Designing a minibinder against a glycosyltransferase family 2 protein

The target is a glycosyltransferase family 2 protein from Corallococcus carmarthensis.

Target sequence: MSNPTPKRPRVSVVIPAFNVERYLGAALASALGQTVEDVEVVVVDDGSTDGTVAVARGQGDARVRVFENERNQGPARTRNVAIEQARGEWIAILDADDWWKQDRLERLLGNRPANDVP

Starting binder: MIVKYRLRRPGEEPITKIVDIEYVEQLYEAAKEIAKSYGLKIDGALQKKDKPYMFVELLDGSVLEVIIIN

Folding the sequences together gives this model.
């Protein structure tokens, strides 16, 4: 009997979210539709008062993980929470009111600098 | 922490800014503000969890490199 072994995704897409019920669906769809398929999407809700959490939890894709701050802490702190929760080899940052063309992650990975950073 | 931001635009000389940033979670927000000051928007940002740098690609094809140098 084959068990799905949790493996490290190639990329964690981190999305800090605050009162973005109108935009988050498109952002999530674009992250999940990348040509790089080995992804997880980490959404951290920063204490939204609209339907943002419902959009995130209603995506229905097992690659989406949703976390909630108890109250608004600001986008920088919220993104750091998402990074701390991320399991991927690479972390890609997507703002919740934005979206990516299908090849965004492929291009980012292909254009990244070599490991000899100064 | 001391952070170097280097903006490389096609056909332009690189621009370097050295910034003192209190917390690591401020790196991306500072990158956004720097890009905004040149009228640019972030297209995507990539980092490795344990590396002291971030690679930021802007909508016009420019690259903003973020390096923690202490």
């Amino acid at each position: 009997m084959s068990n799905p072994t949790p493996k490290r995704p190639r990329v964690s897409v981190v999305i800090p979210a605050f009162n973005v019920e109108r935009y988050l669906g498109a952002a999530l769809a674009s992250a999940l539709g990348q040509t790089v398929e080995d992804v997880e999407v980490v959404v951290v809700d920063d204490g939204s008062t609209d339907g943002t959490v419902a959009v995130a939890r209603g995506q229905g894709d097992a690659r989406v993980r949703v976390f909630e701050n108890e109250r608004n802490q600001g986008p920088a702190r919220t993104r750091n929470v998402a990074i701390e929760q991320a399991r991927g080899e690479w972390i890609a940052i997507l703002d919740a009111d934005d979206w990516w063309k299908q090849d965004r992650l492929e291009r980012l990975l292909g254009n990244r600098p070599a490991n000899d950073v100064p | 922490m001391i952070v170097k931001y280097r903006l490389r635009r096609p056909g332009e000389e690189p621009i370097t800014k050295i910034v003192d940033i209190e917390y690591v979670e401020q790196l991306y927000e500072a990158a956004k503000e720097i890009a905004k000051s040149y009228g640019l928007k972030i297209d995507g940002a990539l980092q490795k969890k344990d590396k002291p740098y971030m690679f930021v690609e802007l909508l016009d094809g420019s690259v903003l490199e973020v390096i923690i140098i202490n």

Every structure and binding outcome here is predicted rather than measured.

Is binding better or worse with D to Y at position 43, G to F at 44 and Q to Y at 47? Binder D43 forms salt bridges with target R104 and R107, G44 grazes target L108, and Q47 pairs backbones with target I91. Worse, by prediction. No reliable bound arrangement emerges, so contacts cannot explain why, though three new rings may crowd this strand.

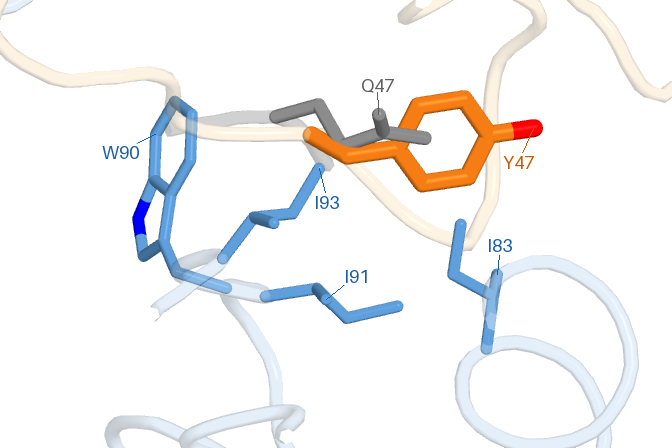
Q to Y at position 47 near target I83, W90, I91 and I93, with the old side chain gray, the new orange and the target blue. These views use one predicted model apiece and draw its polar contacts as dashes; the text counts only contacts that most of the models share.

What comes of K to G at position 41, G to A at 44, Q to R at 47 and K to Y at 48? Binder K41 has no steady partner, while the others meet target L108, I91, and E89 and W90, respectively. A predicted reduction in binding. The binder's placement is again too uncertain to show a cause.

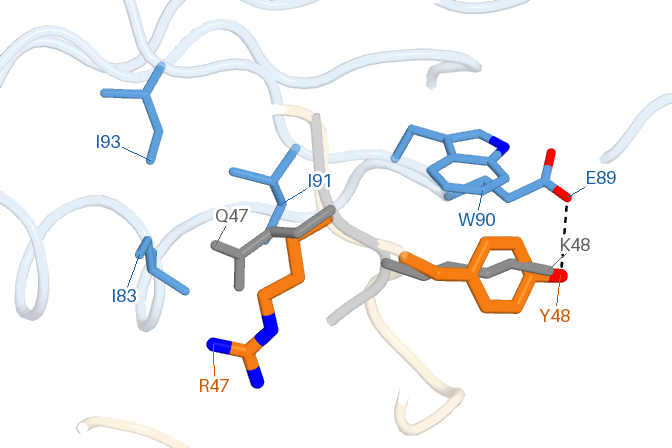
Q to R at position 47 and K to Y at 48, near target E89, W90 and I91.

Do E to L at position 29, D to L at 43 and A to K at 45 enhance binding? Binder E29 and D43 pair with target arginines, and A45 bonds to the backbone of target I93. No, modelled binding falls. Those salt bridges and the backbone bond disappear, suggesting that the pairing between binder and target strands loosens.

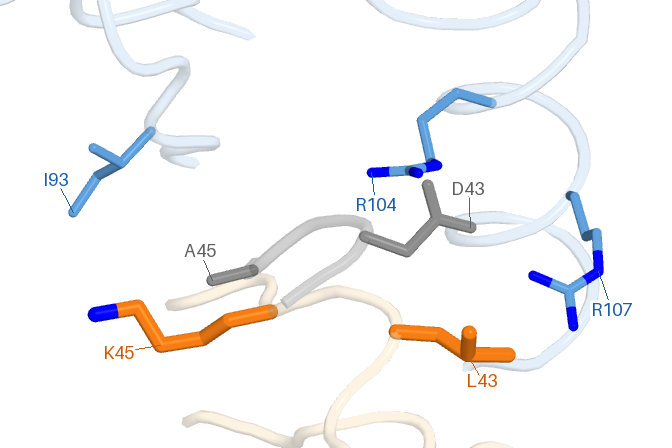
A to K at position 45 and D to L at 43, near target I93, R104 and R107.

Should we expect E to D at position 65, which has no steady target contact, to change binding? Yes, the prediction improves, and this becomes the running best. Binder D65 only brushes target P113, but binder E57 now rests against target L108 and N111, so the benefit may be indirect.

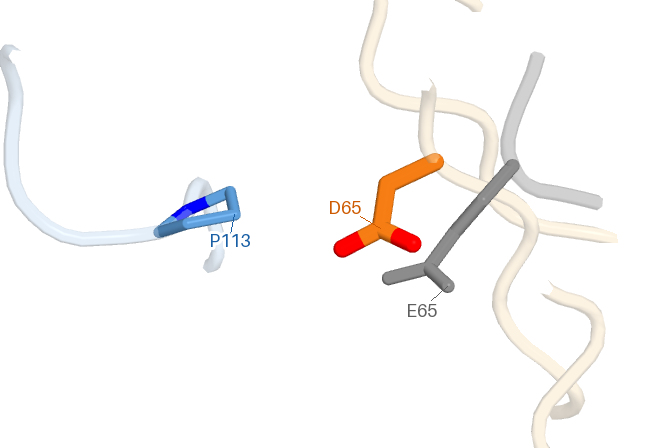
E to D at position 65, near target P113.

What is the verdict on Y to Q at position 28, K to M at 48, F to L at 55 and D to R at 65? Binder Y28 lies against target R79 and I93, K48 against target E89 and W90, and F55 along target N111 to P113, which D65 brushes. Detrimental, as computed. Binder R65 gains a salt bridge to target D116, but the one to target E89 goes. Losing both rings also thins the packing, a plausible cost.

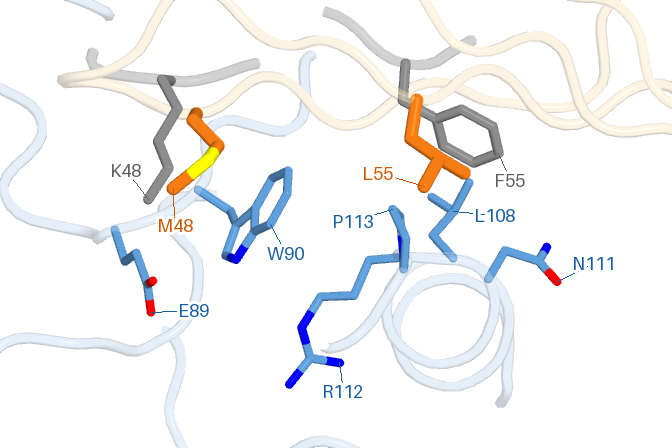
F to L at position 55 and K to M at 48, near target E89, W90, N111 and P113.

Is binding better or worse with Q to N at position 26, D to A at 43 and I to L at 67? Binder Q26 has no steady partner, D43 pairs with target R104, and I67 touches target P118. Better in the prediction, so all three replacements are kept. Binder N26 hydrogen-bonds to target N80, the A43 backbone bonds to target W100 and R104, and L67 stays on target P118. The new bonds may outweigh the lost salt bridge.

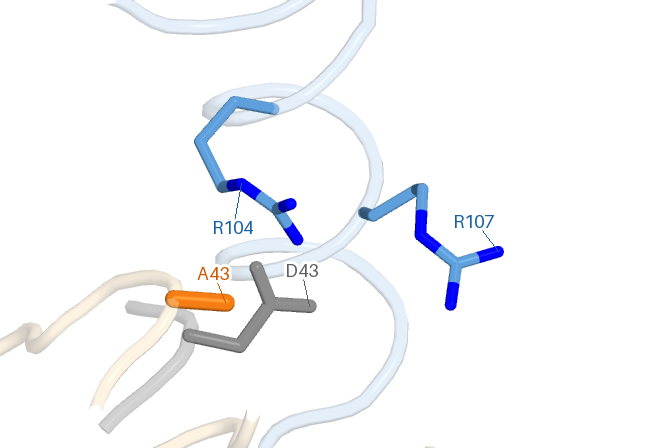
D to A at position 43, near target R104 and R107.

What follows from A to E at position 43, A to I at 45, F to H at 55 and E to Q at 57? The binder's alanines make backbone bonds to the target, F55 covers target L108 and N111 to P113, and E57 pairs with target R104 and R107. A large predicted reduction. Binder E43 takes over those salt bridges, but H55 leaves target L108, and hydrogen bonds to target N80 vanish. Relocating the charge apparently cannot compensate.

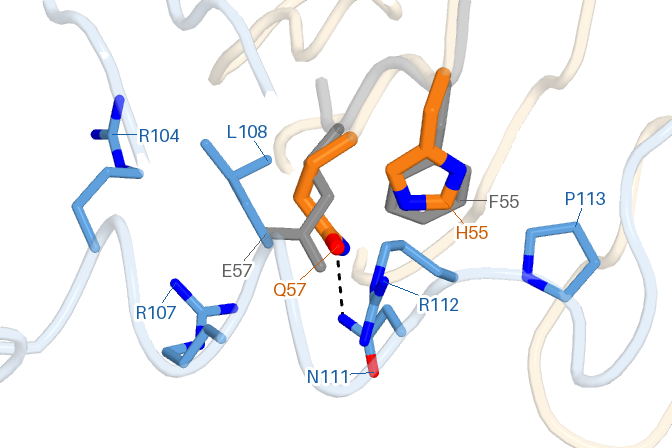
F to H at position 55 and E to Q at 57, near target R104, R107, L108 and N111.

Do L to Y at position 46, F to Y at 55, E to V at 57 and L to A at 67 enhance binding? Binder L46 nestles among target W90, A92, L108 and L109, F55 and E57 meet the target helix around L108, and L67 touches target P118. No, computed binding drops sharply. Binder Y46 loses target W90 and L109, Y55 loses target N111, and V57 and A67 contribute little. Tyrosine may fit the hydrophobic site at binder position 46 poorly, though this step cannot isolate that.

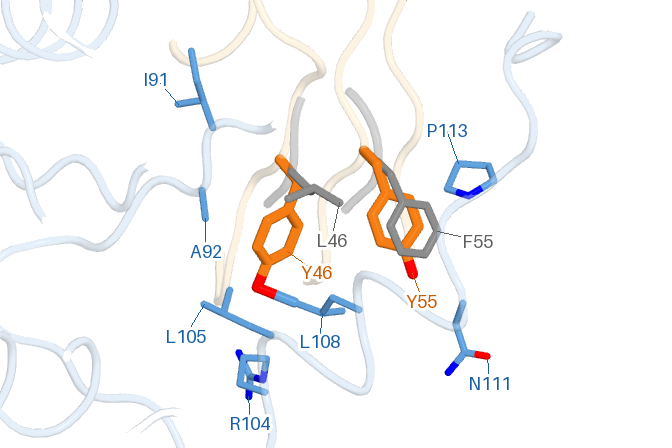
L to Y at position 46 and F to Y at 55, near target A92, L108 and P113.

Should we expect E to I at position 25, Y to E at 28 and L to V at 67 to leave binding intact? Binder E25 meets target A76 and N80, Y28 meets target R79, I93 and D95, and L67 meets target P118. No, the prediction worsens. Binder V67 keeps its contact, but I25 disengages. Binder E28 pairs with target R79 while losing I93 and D95, so a salt bridge seems a poor substitute for tyrosine's ring and hydroxyl.

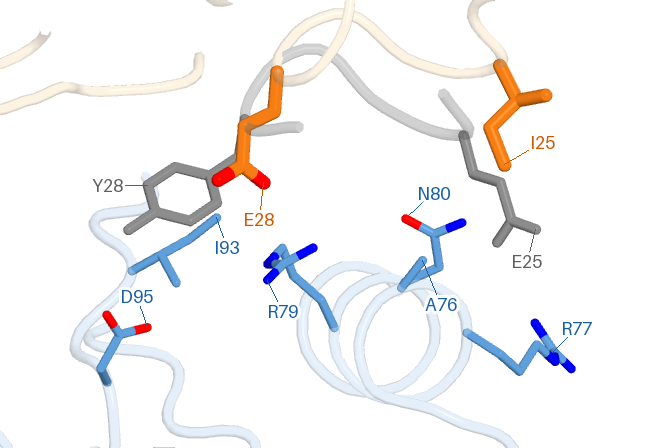
Y to E at position 28 and E to I at 25, near target A76, R79, I93 and D95.

At those same sites, what is the verdict on E to Y at position 25, Y to W at 28 and L to I at 67? Strongly detrimental in the model. Binder Y25 loses the backbone bond to target N80, and I67 shifts to target V117. Binder W28 still lies against target R79 and I93, but neither it nor binder K32 bonds to target D95. Bulk probably cannot replace these polar links.

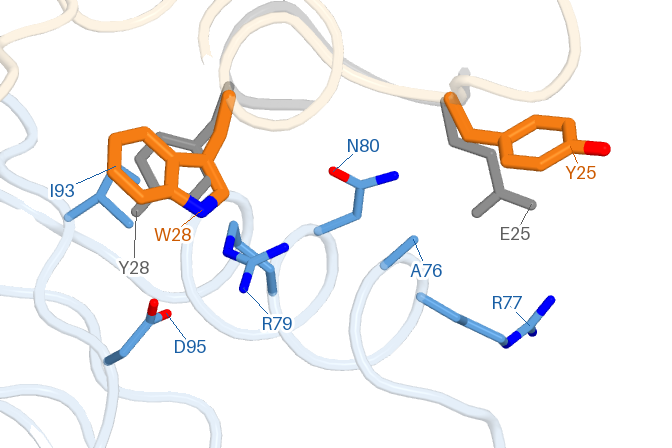
Y to W at position 28 and E to Y at 25, near target R79, N80, I93 and D95.

Is binding better or worse with R to F at position 8, K to Q at 32, K to L at 48 and Y to R at 53? Binder R8 has no steady partner, the lysines pair with target D95 and E89, and Y53 rests on target P113 and P118. Far worse, by prediction. Binder F8 reaches target P113, but both salt bridges go and R53 only skims the target's tail. These losses likely add up.

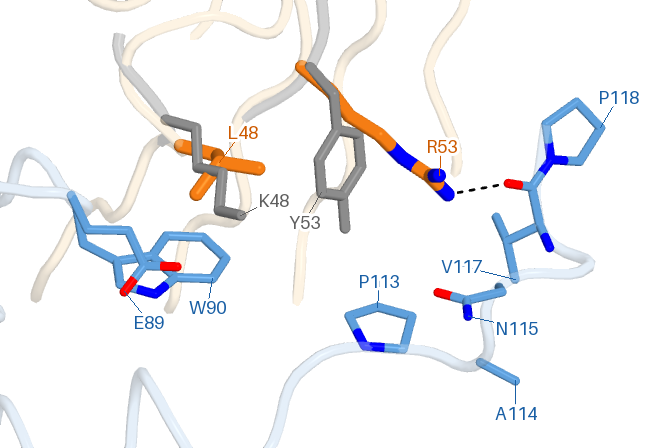
Y to R at position 53 and K to L at 48, near target E89, W90, P113 and P118.

What comes of R to E at position 6, E to L at 25, E to D at 29 and F to Y at 55? Binder R6 grazes target P118, E25 meets target A76 and N80, E29 pairs with target R79, and F55 covers target L108 and N111 to P113. A predicted improvement, and all four join the running best. Binder L25 adds packing against target R77, D29 keeps the salt bridge, Y55 keeps the ring's partners, and E6 makes no steady contact. Leucine may suit the arginine's aliphatic stem, but no single replacement can be credited.

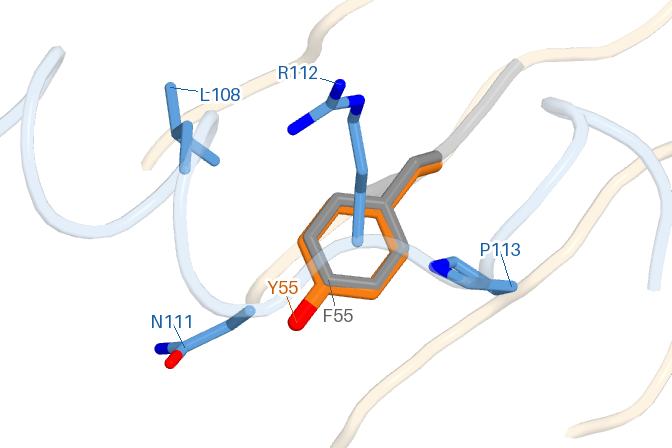
F to Y at position 55, near target L108, N111, R112 and P113.

Does K to R at position 51, a loop site without steady target contact, enhance binding? No, predicted binding is about equal, and lysine stays. The arginine just reaches target D116, probably too lightly to matter.

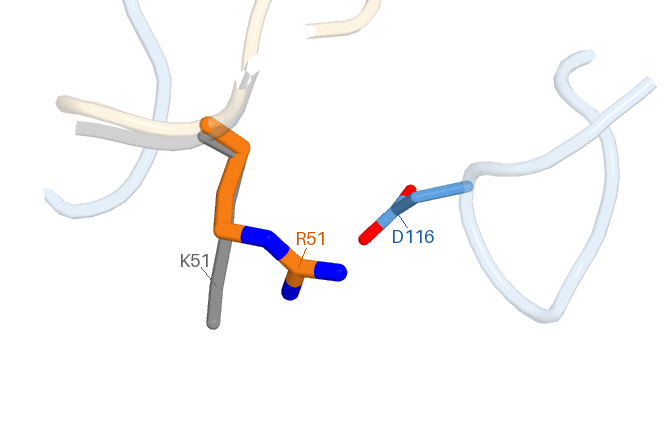
K to R at position 51, near target D116.

Should we expect Q to A at position 47, Y to A at 55 and E to K at 57 to change binding? Binder Q47 bonds to target I91, while Y55 and E57 share target L108 and N111. Yes, the prediction is much worse. Binder A47 preserves the backbone bond, but A55 and K57 hardly reach the target. Losing the ring and placing a positive charge near target R104 and R107 are plausible causes.

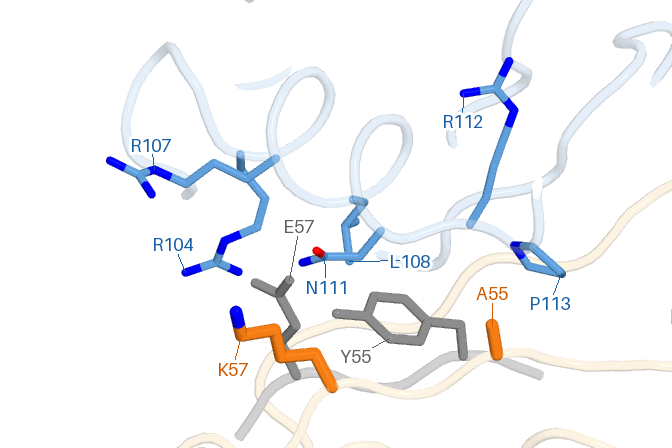
Y to A at position 55 and E to K at 57, near target R104, R107, L108 and N111.

What is the verdict on E to K at position 22, K to P at 48 and L to F at 58? Of these, only binder K48 steadily meets the target, at E89, W90 and D116. Neutral, as modelled, and none is kept. Binder P48 retains only target W90 and the other two stay out of contact, suggesting that this lysine's salt bridges are dispensable.

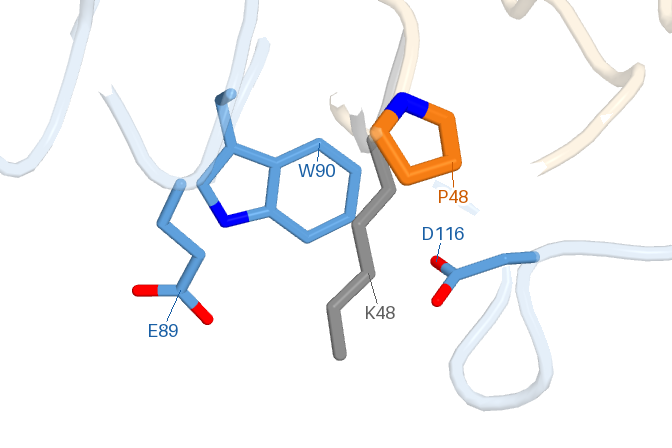
K to P at position 48, near target E89, W90 and D116.

Is binding better or worse with L to I at position 46, where leucine touches target W90, A92, L108 and L109? Neither; computed binding looks about equal, and leucine stays. Isoleucine keeps the same partners, presumably because its size and hydrophobicity are similar.

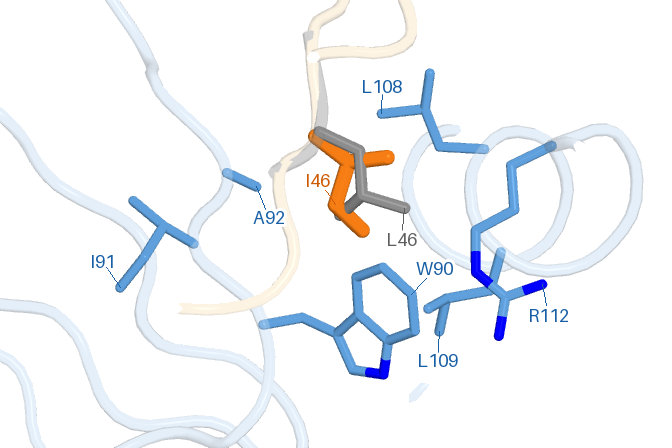
L to I at position 46, near target W90, A92, L108 and L109.

The overall best carries E6, L25, N26, D29, A43, Y55, D65 and L67, and is predicted to bind far better than the starting binder: MIVKYELRRPGEEPITKIVDIEYVLNLYDAAKEIAKSYGLKIAGALQKKDKPYMYVELLDGSVLDVLIIN

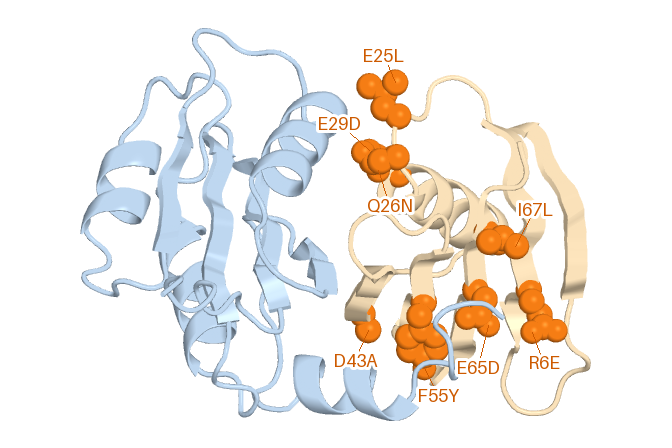
The final complex, with the target pale blue, the binder pale orange and side chains that differ from the start as orange spheres.

The predictions favor a binder whose backbone at positions 45, 47 and 49 pairs with target I93, I91 and E89, with leucine or isoleucine at 46 against target W90 and L108. On one side, they favor binder Y28 against target R79, I93 and D95, an acid at 29 for target R79, lysine at 32 for target D95, and binder L25 and N26 beside target N80. On the other, they favor tyrosine at binder position 53, phenylalanine or tyrosine at 55 and glutamate at 57 along the target's last helix and tail, with alanine at 43 and aspartate at 65.

They disfavor designs with bulky residues at binder positions 43 to 45, without the rings at 28, 53 or 55, or without the bonds to target D95, while positions 48 and 51 appear more forgiving. Most replacements come in groups, so most of these preferences remain inferences.